Side-chain edits in a nanobody against a Jiella BLUF domain protein

The target was a BLUF domain-containing protein from Jiella, possibly represented here by a single domain. Its site combined helix, strand and loop, mixing nonpolar and charged side chains. All structures and binding effects described here were predicted by computation, not measured.

Target sequence: MRHISYTSMANELTQDEFSGILAHARQANEERQICGAIAFDGRMITQILQGPATEVDELYLRIQSDRRHTGVVLQSRADIDASQFEGFGLTRMTPSDLFMIAMTIEERYGAGDSSAVPLFGRVS

Starting nanobody, numbered sequentially along its chain: QVQLVESGGGLVQPGGSLRLSCVDSRSNVIPLSRNWYRQAPGKERELVAALDLLDRATYADSVKGRFTISRDNAKNTVYLQMRDLKPEDTAVYYCNLRLGSYEDNNPWGQGTQVTVSS

Predicted complex (target, then binder):
């Protein structure tokens, strides 16, 4: 199954709007067997998504085009054997703390490789 | 609203074992950690064990190597497996959820009594 996480900025998103997004995401993700967590502090979003690779990758494309936030950055991407989440839901940890959780998942549970990104930082 | 129910306490001889359970009957928030505390008569409540979202465990020094915290996601249950019990482990044991980084209103169970008597 696929694990991803991203961060984004949603400075103008109200709590009421966020609650609506969360309700729709819960339903849509359940239908696609996608689980994970979302954190929002009124400015920044961190989200973890885990599920069938095709469904997760298609969902991420829709997230990138969603106008309710900006600056979407993919933070982690790995194949994993099992999800760390029972379903999809809100966490009250900070977006930064959830980001650190997402990085730890990739490092600890990622299939055979701690990095799916080429080691470009190594000068070639 | 989250409600936690502990069970599995009782009277046990020194060297014995017990497994405590804590059921989270209704939660729509993913907790940062799931914790066991204990309070002996006349003492302050102390953290015994904590399990974070990734199942990384932390233990009080007094219980390391004897107690194991775990969970079953399908049953929304957190466990405290206690082995090699000692009279000083006698206390009321409480489970608790830490819901977030700065959350002050964290839910607690009602407690379950553990008594270790020679």
């Amino acid at each position: 199954m696929r694990h991803i996480s991203y961060t984004s900025m949603a400075n103008e998103l109200t709590q009421d709007e966020f609650s609506g997004i969360l309700a729709h995401a819960r339903q849509a993700n359940e239908e696609r067997q996608i689980c994970g967590a979302i954190a929002f502090d009124g400015r920044m979003i961190t989200q973890i998504l885990q599920g069938p690779a095709t469904e997760v990758d298609e969902l991420y494309l829709r997230i990138q085009s969603d106008r309710r936030h900006t600056g979407v950055v993919l933070q982690s991407r790995a194949d994993i054997d099992a999800s760390q989440f029972e379903g999809f839901g809100l966490t009250r940890m900070t977006p930064s703390d959830l980001f650190m959780i997402a990085m730890t998942i990739e490092e600890r549970y990622g299939a055979g490789d701690s990095s799916a990104v080429p080691l470009f930082g190594r000068v070639s | 609203q989250v409600q936690l129910v502990e069970s599995g306490g009782g009277l046990v001889q020194p060297g014995g074992s017990l497994r405590l359970s804590c059921v989270d009957s209704r939660s729509n928030v993913i907790p940062l950690s799931r914790n066991w505390y204990r309070q002996a008569p006349g003492k302050e409540r102390e953290l015994v064990a904590a399990l974070d979202l990734l199942d990384r465990a932390t233990y009080a020094d007094s219980v390391k190597g004897r107690f194991t915290i775990s969970r079953d996601n399908a049953k929304n249950t957190v466990y405290l497996q206690m082995r090699d019990l000692k009279p000083e482990d006698t206390a009321v044991y409480y489970c608790n959820l830490r819901l977030g980084s700065y959350e002050d209103n964290n839910p607690w169970g009602q407690g379950t009594q553990v008594t270790v008597s020679s």

The binder's I30 paired its backbone with target L90, while its L32, L53 and L54 met nonpolar side chains. Binder E103 formed a salt bridge with target R92, and binder R56 lay near target R108. Each variant was compared with the reference, the best design up to that point.

With L99F+Y102P, the modelled interface deteriorated sharply. In the binder's CDR3, L99 had only grazed target R92 and M93, and Y102 target T94. The variant could not be placed reliably, so the effects of the added ring and the backbone-restricting proline could not be separated.

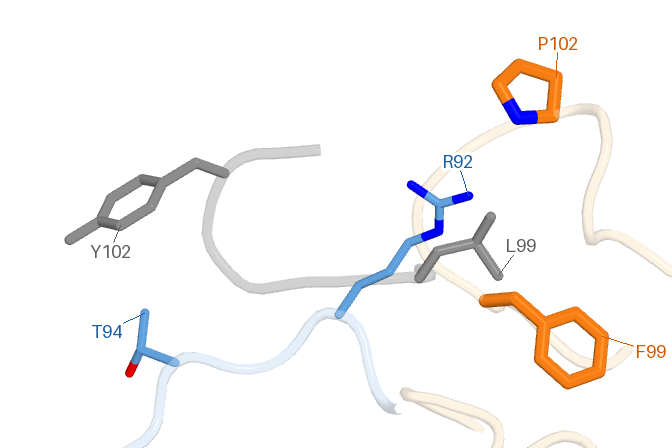
L99F+Y102P near target R92 and T94, with old side chains gray, new ones orange and target residues blue. Throughout, dashed lines are the polar contacts of just the one model drawn; a bond that most other predictions lack is treated as absent in the text.

L53T+L99V caused a large deterioration in the modelled interface and left the binding geometry uncertain. CDR2 residue L53 had rested against target F85. Both replacements were shorter and branched close to the backbone, and either might have loosened the fit.

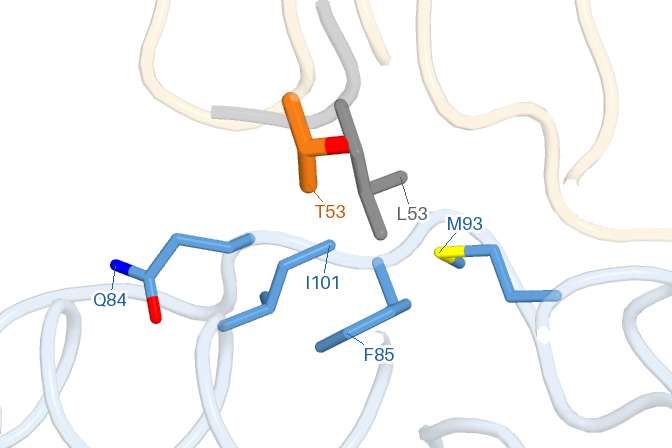
L53T with target Q84, F85, M93 and I101.

S101W made the modelled interface much worse. The CDR3 serine had formed a hydrogen bond to target D97, whereas the tryptophan variant had no dependable placement. A broad, rigid ring may have been hard to accommodate beside this acid.

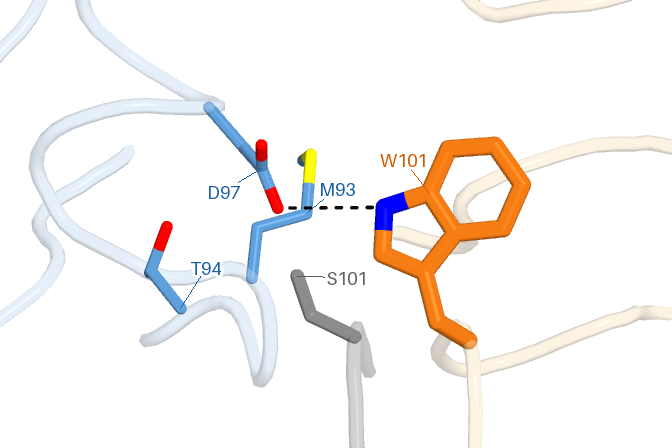
S101W with target M93, T94 and D97.

After L32P, the modelled interface deteriorated heavily. The CDR1 leucine had lain against target M93, and no trustworthy complex emerged without it. Proline shortens the side chain's reach and removes the backbone NH, so it could have disturbed both packing and loop shape.

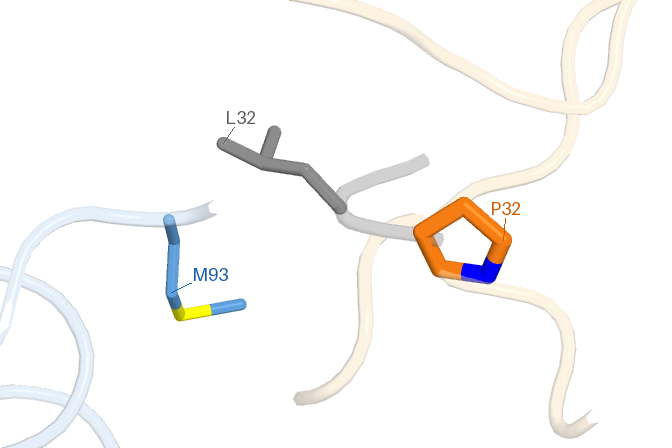
L32P near target M93, with the variant overlaid on the earlier design's pose.

L32P+Y102R also brought a steep deterioration in the modelled interface, with no reliable arrangement. Arginine in place of the tyrosine near target T94 did not rescue the proline, and its own effect remained unknown.

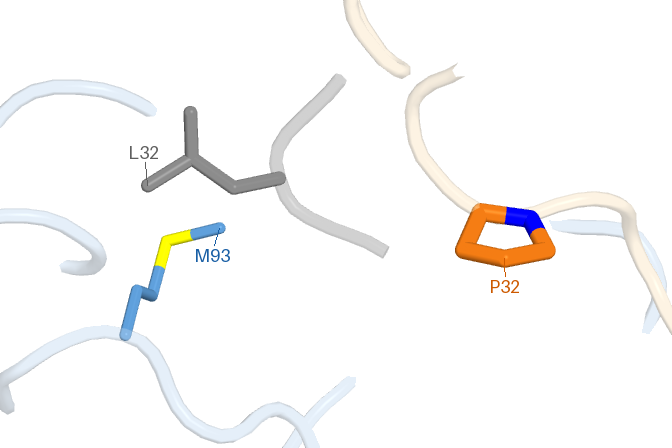
L32P beside target M93, with this variant superimposed on the earlier design's pose.

For L53H+Y102N, the modelled interface deteriorated greatly and the binder's position was unresolved. A polar histidine may have suited target F85 poorly, but the simultaneous loss of the tyrosine near target T94 prevented a firm attribution.

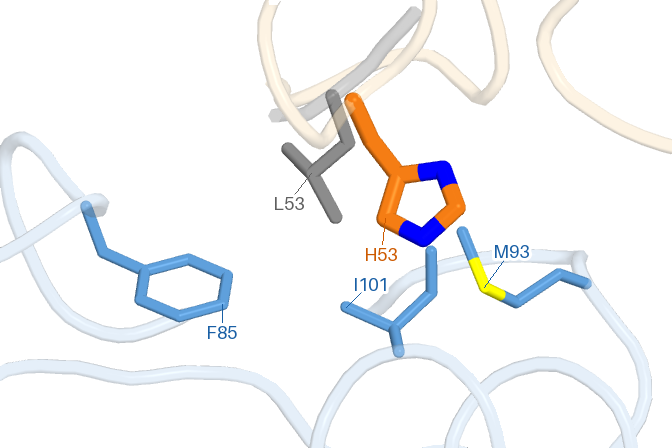
L53H with target F85, M93 and I101, the variant overlaid on the earlier design's pose.

S101R improved the modelled interface and became the reference. The hydrogen bond to target D97 gave way to a salt bridge. Arginine is large, like tryptophan, but its flexibility and positive charge probably suited the carboxylate. Elsewhere, binder L53 gained contact with target I101, while binder V29 loosened from target R92.

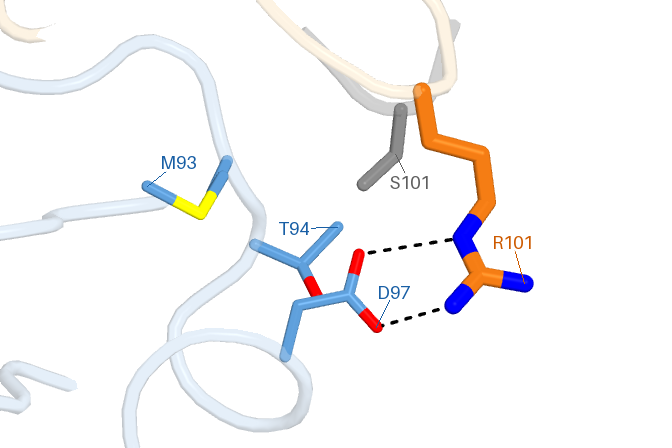
S101R with target M93, T94 and D97.

With N28M+V29Y in CDR1, the modelled interface improved, and both edits were carried forward. Position 28 lost its hydrogen bond to target R26, which methionine merely brushed, along with G89 and L90. Tyrosine settled against target L90 and R92, where valine had made only light contact. That extra packing was a plausible benefit, although neither edit was isolated.

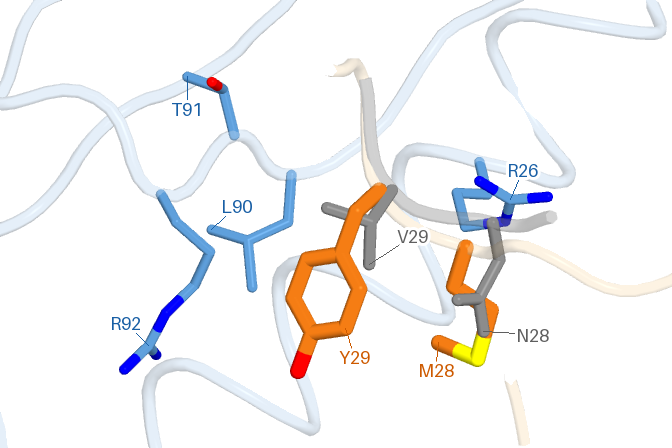
N28M+V29Y with target R26, L90, T91 and R92.

Y29I left the modelled interface essentially unchanged, and the reference kept its tyrosine. Isoleucine retained the contact with target L90 but not R92, while binder L54 and R56 gained contacts with target I101 and R108, respectively. An aromatic ring was apparently not required at position 29.

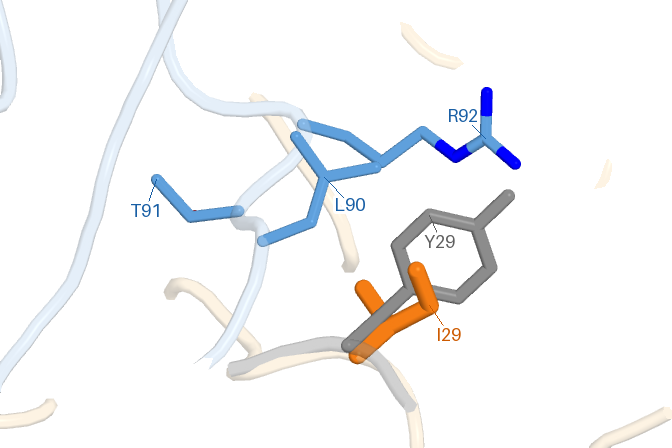
Y29I with target L90, T91 and R92.

R56Y improved the modelled interface greatly and gave the next reference. The CDR2 arginine had placed a positive charge near target R108, whereas tyrosine lay along target A116, V117 and P118. The binder shifted: its L32 reached target F120, and its D52 contacted target L119 and hydrogen-bonded to that residue's backbone. Binder I30 lost its hydrogen bond to target T91. Relief of repulsion, new packing or both could have explained the gain.

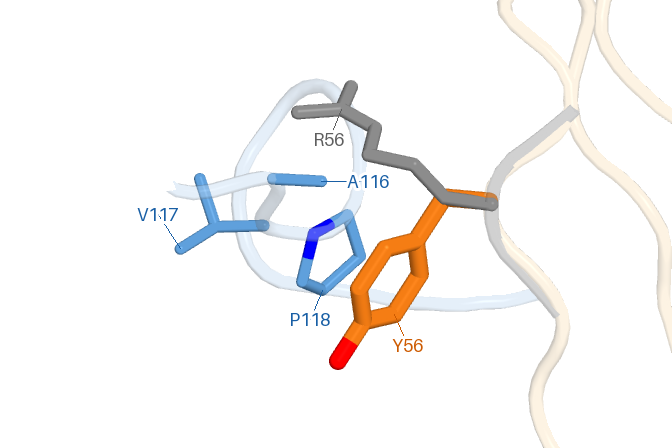
R56Y with target A116, V117 and P118, the old binder overlaid on the new pose.

Under Y56I, the modelled interface held about level, so the reference stood. Isoleucine kept the contacts with target A116 and P118 but not V117, and binder S33 met target V123. Tyrosine's ring and hydroxyl therefore seemed dispensable.

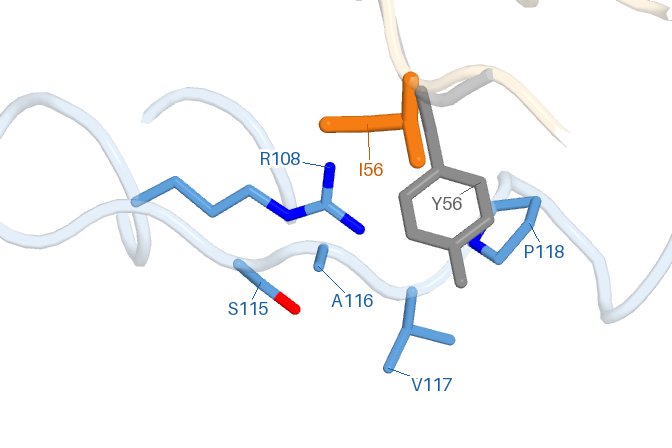
Y56I with target R108, S115, A116, V117 and P118.

Y29V+Y56R made the modelled interface deteriorate markedly. Valine only skimmed target L90, T91 and R92, and arginine again sat near target R108. The binder shifted, regaining its hydrogen bond to target T91 but losing its contacts with target L119 and F120. This reversal suggested a large role for position 56, though valine could have contributed.

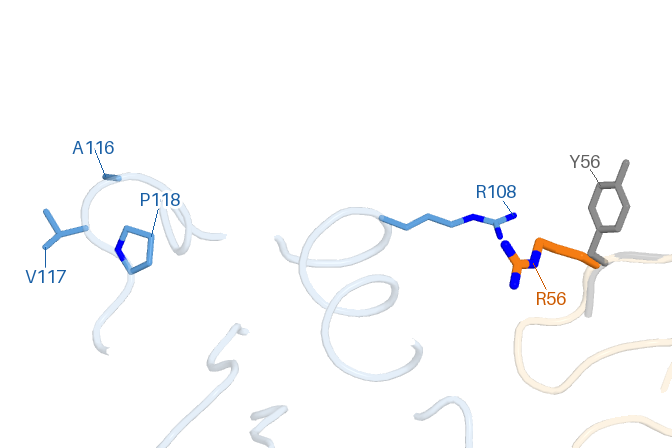
Y56R with target R108, A116, V117 and P118.

Y56Q produced no appreciable change in the modelled interface and was not adopted. Glutamine lay against target A116, V117 and P118, just as tyrosine had. Since a polar amide served too, the absence of positive charge probably mattered more than hydrophobicity.

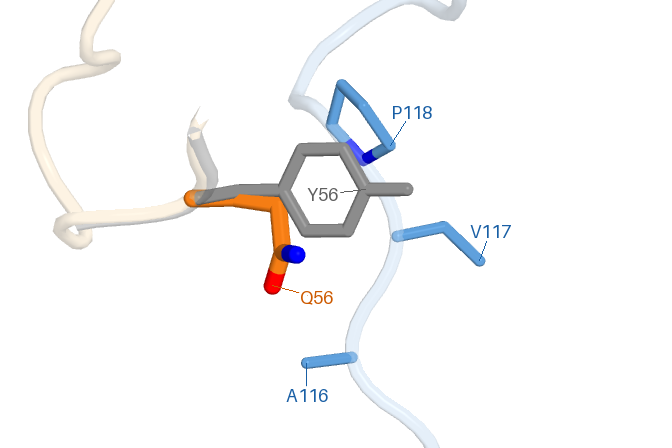
Y56Q with target A116, V117 and P118.

With L99Y, the modelled interface deteriorated severely. Leucine had by then come to rest against target R92, and tyrosine did likewise. Binder I30 lost contact with target A37, but binder M28 gained a backbone hydrogen bond with target L90, and binder R34 a salt bridge with target E86. These contacts did not readily explain the outcome.

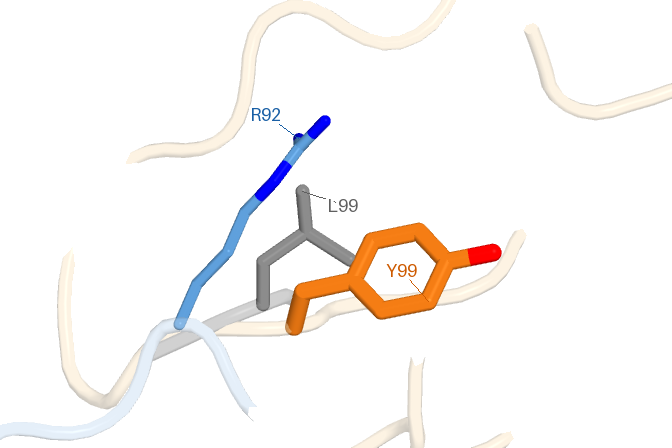
L99Y with target R92.

The modelled interface stayed about the same with E103D, and glutamate was retained. The shorter CDR3 acid preserved the salt bridge with target R92 and also nestled against it. Either chain length evidently put the negative charge within reach.

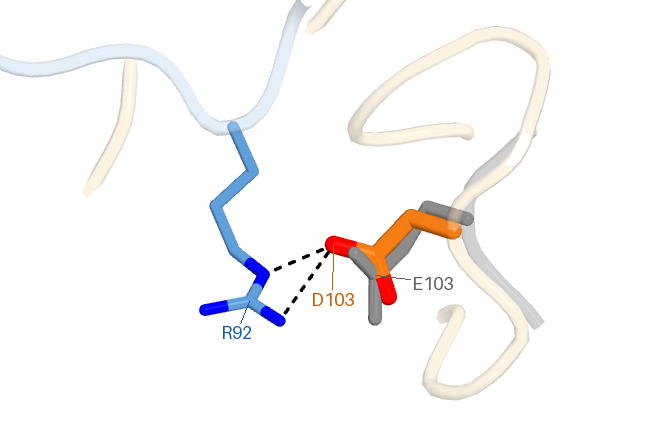
E103D with target R92.

L53A caused the modelled interface to deteriorate substantially. Leucine had engaged target F85 and I101, but alanine only just reached I101. New hydrogen bonds from binder Y29 to target R92 and from binder I30 to target T91 did not compensate. The lone methyl group probably left a nonpolar space underfilled.

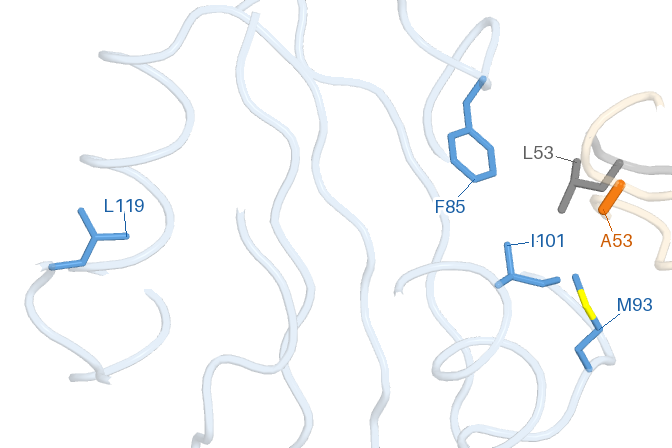
L53A with target F85, M93, I101 and L119.

L53S likewise brought a large deterioration in the modelled interface. Serine lost target F85 and made only glancing contact with M93, I101 and L119, although binder I30 again bonded to target T91. Together with alanine, it pointed to a need for nonpolar bulk, consistent with the earlier paired variants carrying threonine or histidine.

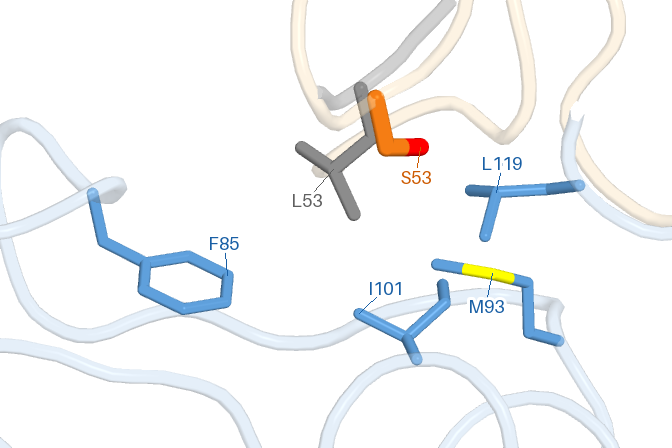
L53S with target F85, M93, I101 and L119.

After Y56K, the modelled interface deteriorated sharply. Lysine kept no stable target contact, and the binder shifted away from target L119 and F120. New salt bridges from binder R34 and R71 to target E86 did not make up the loss. This single edit supported the inference that positive charge at position 56 was unfavorable, perhaps because of target R108.

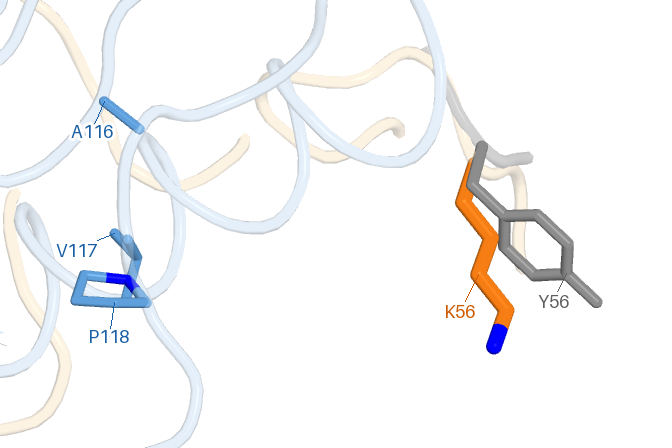
Y56K with target A116, V117 and P118.

The best design overall carried N28M+V29Y+R56Y+S101R. Its modelled interface was confidently predicted and greatly improved over the start.

Final nanobody: QVQLVESGGGLVQPGGSLRLSCVDSRSMYIPLSRNWYRQAPGKERELVAALDLLDYATYADSVKGRFTISRDNAKNTVYLQMRDLKPEDTAVYYCNLRLGRYEDNNPWGQGTQVTVSS

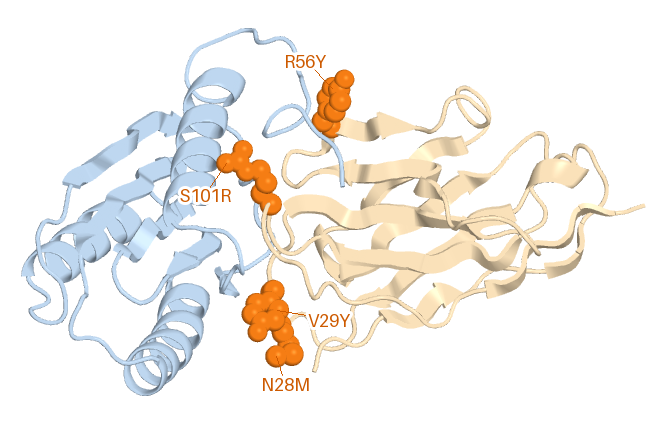
The final complex, with the target pale blue, the binder pale orange and side chains that differ from the start as orange spheres.

For this target, the predictions favored a nonpolar center bordered by complementary charges. Binder L53 against target F85 and I101 and binder L32 against target M93 and F120 supplied that center. Binder I30 and L54 added contacts but were never varied. Around them, the preferred residues were arginine at binder position 101 for target D97, either acid at 103 for target R92, and tyrosine or isoleucine at 29 for target L90. Position 56 did best with an uncharged side chain along target A116 to P118, whether tyrosine, isoleucine or glutamine, and leucine remained the safest choice at 99. The predictions argued against positive charge at binder position 56, small side chains at 53, proline at 32, tyrosine at 99 and tryptophan at 101.